# A helical minibinder against PAE0745

The target was protein PAE0745 from Pyrobaculum aerophilum. Its site was a surface of strands and loops, where exposed aromatic rings and prolines lay among charged side chains.

Target sequence: MFRPYSLEEGTFLVRLARAVVEKYLTTGRIEVPESVFPKLLSDNYGVFTTIESIHGDKYELRGCIGYPEGYRNTLYATVFSAIGACCQDPRFPALRREELASVIFEVSILSPLNLLEVDPRKYPEIIEVGRHGLVVKRGPYSGLLLPQVPVEECWSPEEFLMHTCIKAWLPGDCWLDKKTKLYIYEAQIFREKSPGGEVYERDLVSEFARCQR

Starting binder, 93 residues: DDREDLIEILELLLDIMGRLKRHGDRDAAMRAYQIYMSIQFNPKSDPNYRAFLKEIKRLLRRAVENEEGEEEFFERSEELIDDVMEEVDEYQQ

A model of the two together, with the target as the first chain:
């Protein structure tokens, strides 16, 4: 199981993502802290920052940008993925400072990608919803879905594969074609329970169990 | 080196995405995002990778550093995106 960080380190990363965005929205400057856990500077994992808006009892995507194979080190990847998520995601207008009180920050730390070199018809048997994230790549087209996505949607492995292809702007059955490369990876995910509140580590296996009622 | 070139490319793409988004060019911004994601997957030990990154960087810098103003940038943004996608496709063949 890929879990490189403690809850204390993960909490630091989530707090950092929020703080960097707040500073950026007020001053236009990106400030990287000097005093951090040394491991965050020596490690270079991929990182995605996800920001979600609270609408009643629901959370809706507000921005999600990342560096799947890292960006200098884990600390920098977190800082710049947070700026990307708040302000550069093409699907959404830039986050307004006022929205900070009504959004949730989530940081996903990604393992290295592993190319699956098997008959594509075996992919559904290998892929585990609640454990794996997916990347598909064919020529200039690529798509990544984080492992929490199929859990939140209660997808089968086949549905997960199909939607990852669509994310790449490929046909939904692209994964059956040997020209398409498929990578699996895992993530450790830290999330705020409420805006600026307590941070916890997600347990996607437990979350996925609700899909099997 | 290759990592420094990649980092600069990612920063340029994020800048371009932001400009396209603010201008209302949603489809172009999403295409730039696709390039942003695609280019981050590094092949190991590929001698052509450095030349590929330098060409992508050249195309992006020229567009971003154009002193003729934002209207020229937006008028040529689709051509820029097409050119970059073609370079990525040729490299990934």
């Amino acid at each position: 199981m890929f879990r490189p960080y403690s809850l204390e380190e993960g909490t630091f990363l989530v707090r950092l993502a929020r703080a960097v965005v707040e500073k950026y929205l007020t001053t236009g400057r990106i400030e990287v802290p000097e005093s951090v856990f040394p491991k965050l500077l020596s490690d270079n994992y991929g990182v995605f920052t996800t920001i979600e808006s609270i609408h009643g009892d629901k959370y809706e995507l507000r921005g999600c940008i990342g560096y799947p194979e890292g960006y200098r080190n884990t600390l920098y990847a977190t800082v710049f993925s947070a700026i990307g998520a708040c302000c550069q995601d093409p699907r959404f207008p830039a986050l307004r400072r006022e929205e900070l009180a009504s959004v949730i920050f989530e940081v996903s730390i990604l393992s290295p990608l592993n190319l699956l070199e098997v008959d594509p018809r075996k992919y559904p048997e290998i892929i585990e919803v609640g454990r794996h994230g997916l990347v598909v790549k064919r020529g200039p087209y690529s798509g990544l879905l984080l492992p929490q996505v199929p859990v939140e949607e209660c997808w089968s492995p086949e549905e997960f594969l199909m939607h990852t292809c669509i994310k790449a702007w490929l046909p939904g059955d692209c994964w059956l074609d040997k020209k398409t490369k498929l990578y699996i990876y895992e993530a450790q995910i830290f999330r705020e329970k409420s805006p600026g509140g307590e941070v916890y580590e997600r347990d996607l296996v437990s979350e996925f169990a609700r899909c099997q009622r | 080196d290759d990592r420094e070139d990649l980092i600069e490319i990612l920063e340029l793409l994020l800048d371009i995405m932001g400009r396209l988004k603010r201008h209302g060019d949603r489809d172009a911004a999403m295409r730039a995002y696709q390039i942003y994601m695609s280019i981050q997957f590094n092949p190991k030990s590929d001698p052509n990778y450095r030349a590929f990154l330098k060409e992508i960087k050249r195309l992006l810098r020229r567009a971003v550093e154009n002193e003729e103003g934002e209207e020229e940038f937006f008028e040529r943004s689709e051509e820029l995106i097409d050119d970059v996608m073609e370079e990525v496709d040729e490299y990934q063949q």

Binder helices 1 and 2 ran across target Tyr67 and Pro90, with helix 2 extending to target Lys137, while helix 4 rested on target Pro140. Every effect came from comparing predicted complexes, so structures and outcomes alike were computed, not measured. Each variant was made from, and compared with, the parent sequence, meaning the best design at that point.

## Around target Tyr67

The first variant combined Tyr36Ile and Gln40Met in helix 2. Binder Tyr36 had lain against target Ile65 and Tyr67 and hydrogen-bonded to the Gly66 backbone, while binder Gln40 touched target Tyr67 and Pro68. The pair made for a far worse predicted binder and was dropped. No reliable binding arrangement emerged. Losing the aromatic ring may have left a gap, but the substitutions were not separated.

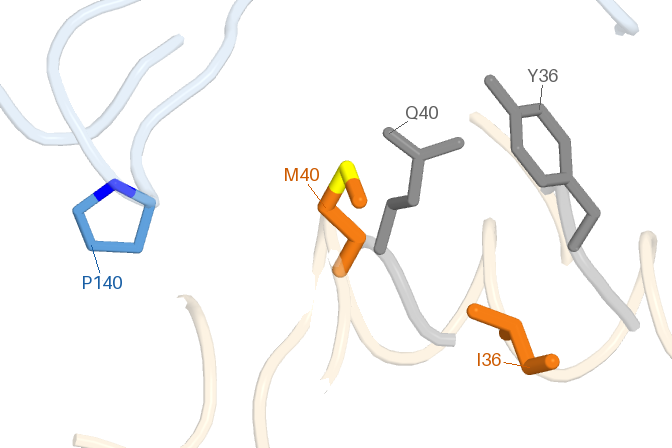
Tyr36Ile and Gln40Met with target Pro140, binders superposed, showing old side chains in gray, new ones in orange and target residues in blue. These views use one predicted model apiece and draw its polar contacts as dashes; the text follows the consensus of the predictions, so the two can differ.

Gln40His alone replaced the glutamine lying on target Tyr67 and Pro68. The computed verdict was detrimental, and glutamine stayed. Histidine instead hydrogen-bonded to target Glu69 and Lys137, while the backbone of binder Ser38 lost its bond to that lysine. The new polar contacts apparently did not repay those they displaced.

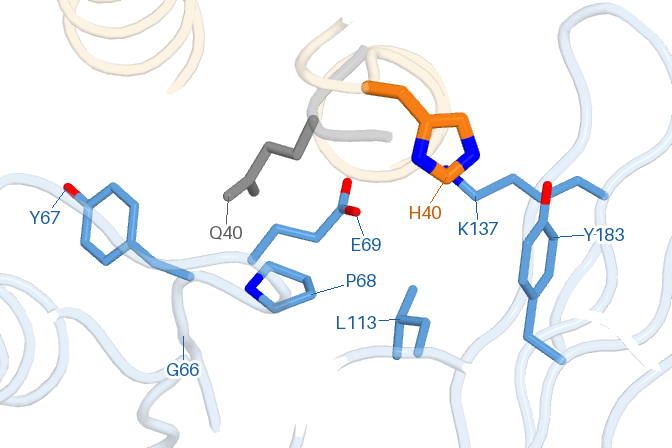
Gln40His with target Tyr67, Pro68, Glu69 and Lys137.

Arg3Leu and Leu10Glu changed helix 1, where the arginine had grazed target Asn44 and the leucine had rested on target Tyr67. They yielded a looser predicted binder and were discarded. Binder Glu10 still met the tyrosine, but the salt bridge from binder Glu4 to target Arg72 disappeared. Partly burying a carboxylate against an aromatic ring was a plausible cost, although Arg3Leu may have contributed.

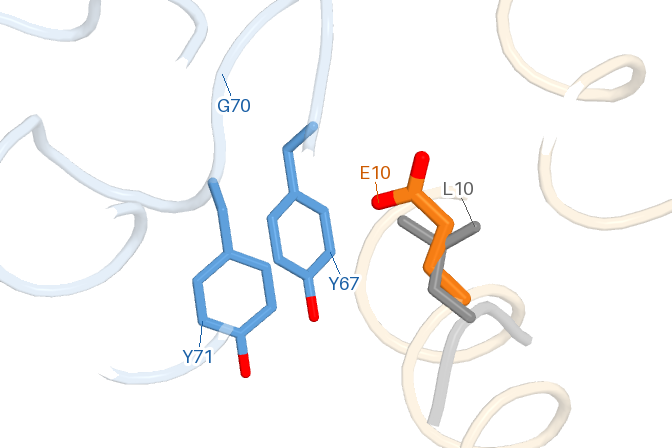
Leu10Glu with target Tyr67, Gly70 and Tyr71.

## From target Pro90 to Lys137

Leu14Ala and Met17His altered the helix 1 side chains covering target Gln88 and Pro90, respectively. With both in place, the binder was expected to bind far worse, and neither was kept. Its position on the target became uncertain. Shortening one nonpolar side chain and making its neighbor more polar probably eroded a shared hydrophobic surface.

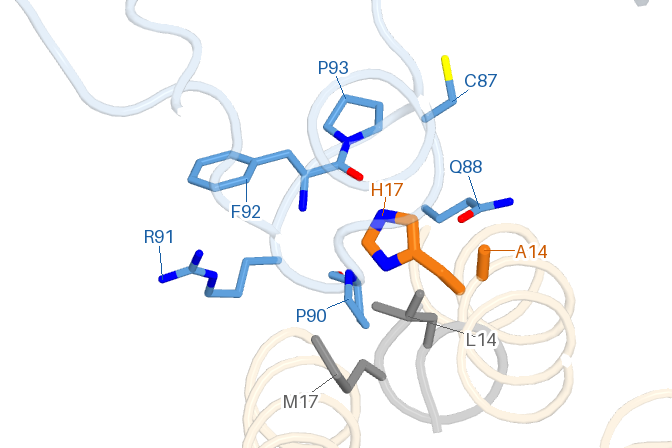
Leu14Ala and Met17His, binders superposed, with target Cys87, Gln88 and Pro90.

Leu10Val, Phe41Leu and Leu80Tyr came together. Binder Leu10 had touched target Tyr67, and binder Phe41 had sat among target Pro68, Leu113, Val135, Lys137 and Ser142. Binder Leu80, in helix 4, had no lasting target contact. The predicted call was enhanced binding, and all three entered the parent sequence.

Binder Val10 kept its partner, and Tyr80 stayed off the interface. Binder Leu41 no longer reached target Leu113, but its backbone hydrogen-bonded to target Lys137. Smaller nonpolar side chains may have let the helices settle better, though no single substitution could be credited.

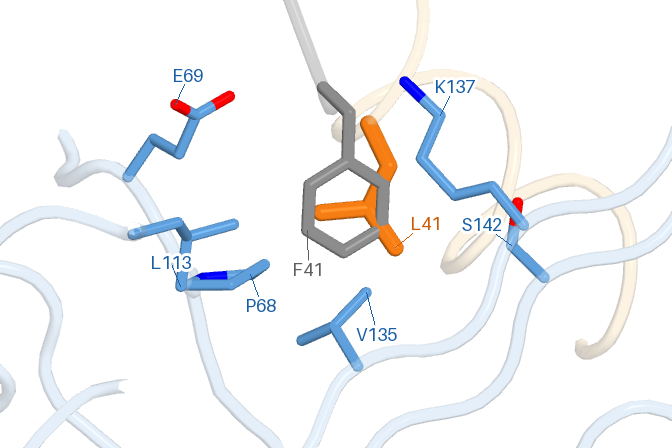
Phe41Leu with target Pro68, Leu113, Val135, Lys137 and Ser142.

The next variant carried Val10Leu, Phe52Leu and Gln92Tyr. The valine had contacted target Tyr67, the helix 3 phenylalanine had contacted target Pro140, and the glutamine had no steady partner. It was annotated as a slightly worse predicted binder and set aside. Binder Leu10 still reached the tyrosine, while Leu52 and Tyr92 made no persistent target contact. Losing the ring against proline might explain the small decline.

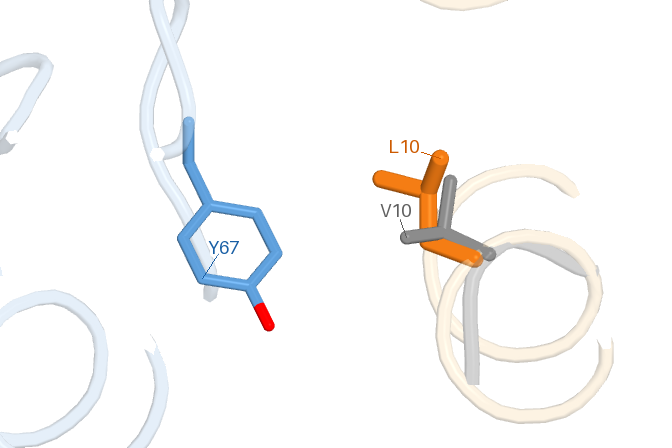
Val10Leu with target Tyr67.

Met17His, Lys21Leu and Asn42Asp followed. The methionine had covered target Gln88 and Pro90, and the loop asparagine had brushed target Lys137 and Ser142. Binder Lys21 had lain on target Pro90 while hydrogen-bonding to the backbones of target Cys87, Asp89 and Phe92. The set made for a far worse modelled binder and was rejected. Binder His17 and Leu21 both still touched the proline, but a leucine side chain cannot donate hydrogen bonds. Losing the lysine's hold on the target loop was a likely contributor.

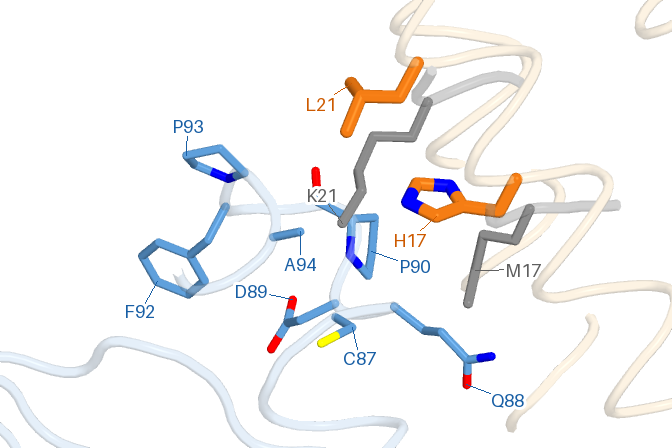
Met17His and Lys21Leu with target Cys87, Gln88, Asp89, Pro90 and Phe92.

## Target Ile65 to Arg72 and neighboring surfaces

Arg3Glu reversed the charge of a binder residue that, in this parent sequence, hydrogen-bonded to the backbones of target Glu69 and Gly70. The computed verdict was inconsequential, and arginine was retained. Glutamate only skimmed target Arg72, while binder Gln34 gained hydrogen bonds to target Lys167 and Trp169. Either the bonds near the helix end were worth little, or gains elsewhere offset them.

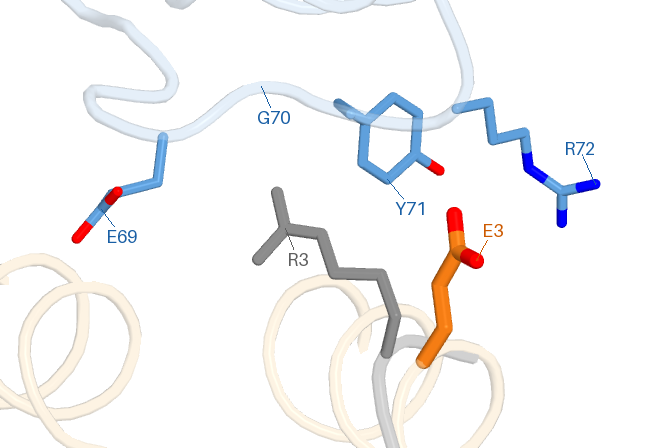
Arg3Glu with target Glu69, Gly70, Tyr71 and Arg72.

Gln34Arg, Gln40Asn and Asn48Leu spanned helices 2 and 3. Binder Gln34 had leaned on target Trp169, and binder Gln40 on target Tyr67 and Pro68. Binder Asn48 had touched target Pro140 and bonded to the Gly139 backbone. The combination yielded a far looser predicted binder and was dropped. The complex was too uncertain to read, so contacts could not explain the loss.

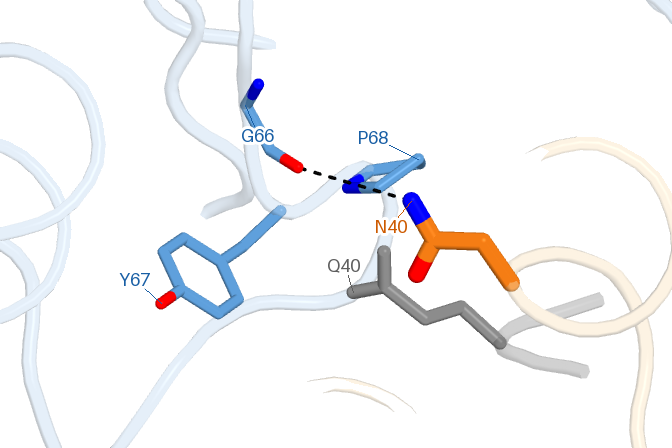
Gln40Asn with target Gly66, Tyr67 and Pro68.

Val10Trp, Glu11Gln and Leu41His were tried together. The valine had met target Tyr67, the glutamate had bonded to target Tyr71 and Arg72, and the leucine had nestled against target Pro68, Val135 and Ser142. With these in place, predicted binding was about the same, and the parent sequence stood. Tryptophan stayed on target Tyr67, glutamine kept the tyrosine hydrogen bond and reached target Phe80, and histidine lay on target Val135 and Lys137. Binder Glu8 took over the salt bridge to target Arg72, perhaps helping to balance the changes.

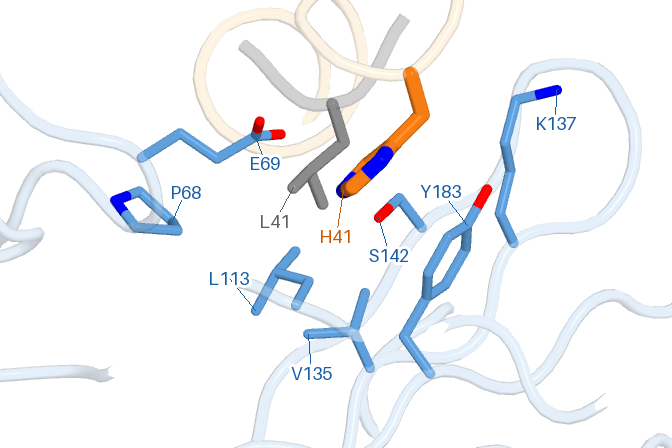
Leu41His with target Pro68, Val135, Lys137 and Ser142.

Tyr36Phe removed the hydroxyl from a binder residue that touched target Ile65 and hydrogen-bonded to the Gly66 backbone. The prediction was enhanced binding, and the substitution joined the parent sequence. Without the hydrogen bond, the ring lay against both target Ile65 and Tyr67, and binder Met37 gained contact with target Pro68. This patch seemed to reward close nonpolar packing more than a hydroxyl, which must shed water to be buried.

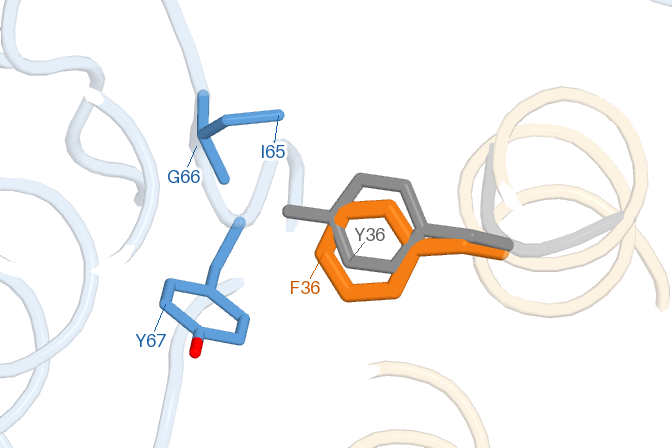
Tyr36Phe with target Ile65, Gly66 and Tyr67.

## Binder loops and flanking helices

Leu14Trp, Ala29Ile and Asn42His formed the next variant. The leucine had rested on target Gln88, the alanine had just reached target Pro90, and the asparagine now hydrogen-bonded to target Ser142. It was noted as a far worse binder by prediction and discarded. No dependable placement was found. All three side chains grew, so crowding was a reasonable but unconfirmed explanation.

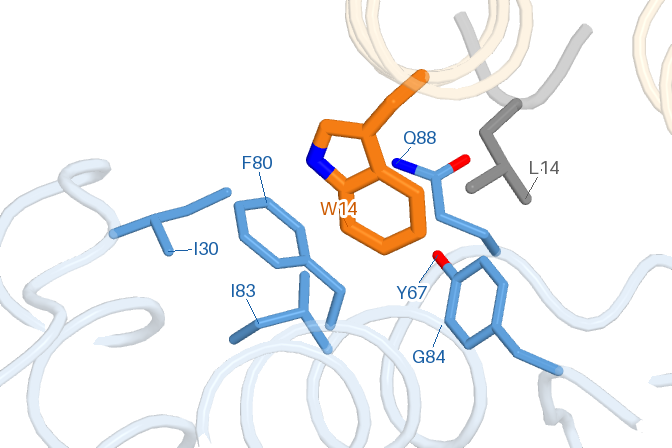
Leu14Trp with target Tyr67, Phe80, Ile83, Gly84 and Gln88.

Asp27Glu and Asn42Val changed a helix 2 aspartate with no steady target contact and the asparagine bonded to target Ser142. The computed verdict was beneficial, and both were carried forward. Binder Glu27 remained off the interface, and Val42 only brushed target Lys137. Elsewhere, binder Arg31 regained target Trp169, and binder Gln34 and Ser38 bonded to the backbones of target Ser142 and Pro140, although binder Leu41 lost some packing. The benefit was probably indirect, through a reseating of helix 2.

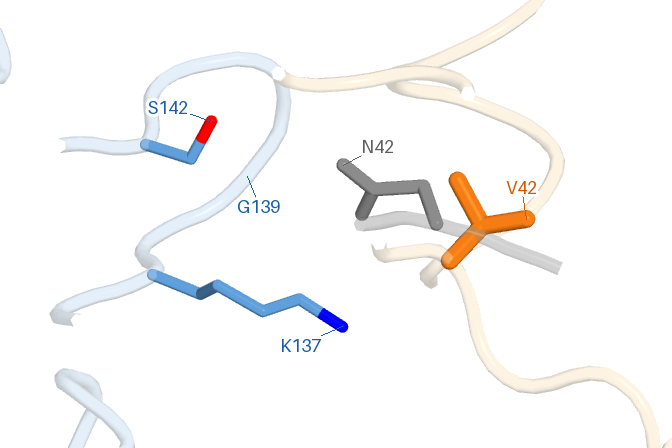
Asn42Val with target Lys137, Gly139 and Ser142.

Asp25Asn, in a loop, and Ile81Leu, in helix 4, replaced residues that had no consistent target contact. They made for a far worse predicted binder and were not kept. Binder Leu81 reached target Pro140, but binder Leu14, Arg31 and Phe36 lost target Gln88, Trp169 and Ile65, respectively. These conservative substitutions may have shifted the bundle, though the contacts did not reveal how.

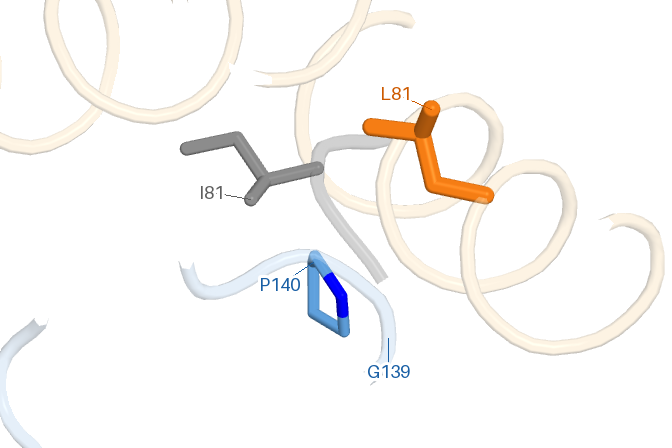
Ile81Leu, binders superposed, with target Gly139 and Pro140.

## The whole interface

The best design carried Leu10Val, Asp27Glu, Tyr36Phe, Phe41Leu, Asn42Val and Leu80Tyr. It was predicted to bind far better than the starting design, with a confidently modelled interface.

Final binder: DDREDLIEIVELLLDIMGRLKRHGDREAAMRAYQIFMSIQLVPKSDPNYRAFLKEIKRLLRRAVENEEGEEEFFERSEEYIDDVMEEVDEYQQ

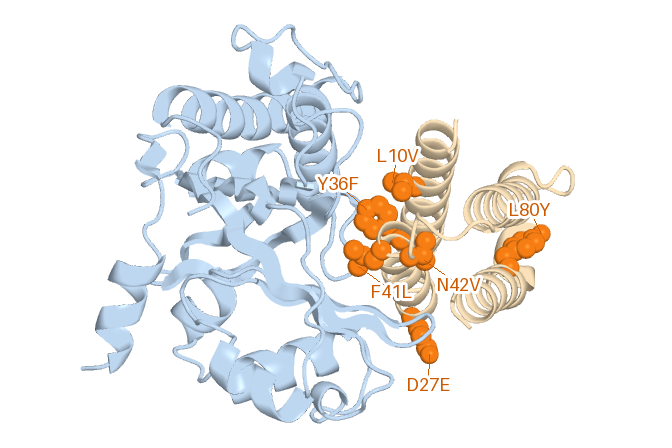
The final complex, with the target pale blue, the binder pale orange and side chains that differ from the start as orange spheres.

The predictions favored a largely nonpolar binder face with polar groups placed to meet the target backbone. The clearest preferences, from single substitutions, were phenylalanine over tyrosine at binder position 36 and glutamine over histidine at 40, both along the target stretch from Ile65 to Pro68. Around target Gln88 and Pro90, the predictions favored keeping binder Leu14 and Met17 for packing and Lys21 for backbone hydrogen bonds, although that evidence came from combined substitutions.

Modest aliphatic side chains suited binder positions 10, 41 and 42, while Trp10 and His41 were tolerated in one combination and position 3 accepted either charge. The predictions argued against combinations that put a carboxylate at binder position 10, greatly resized 14, placed histidine at 17 or removed the ring at 36. Even mild substitutions outside the contact surface deserved caution, and an added hydrogen bond was no assurance of better predicted binding when existing packing was lost.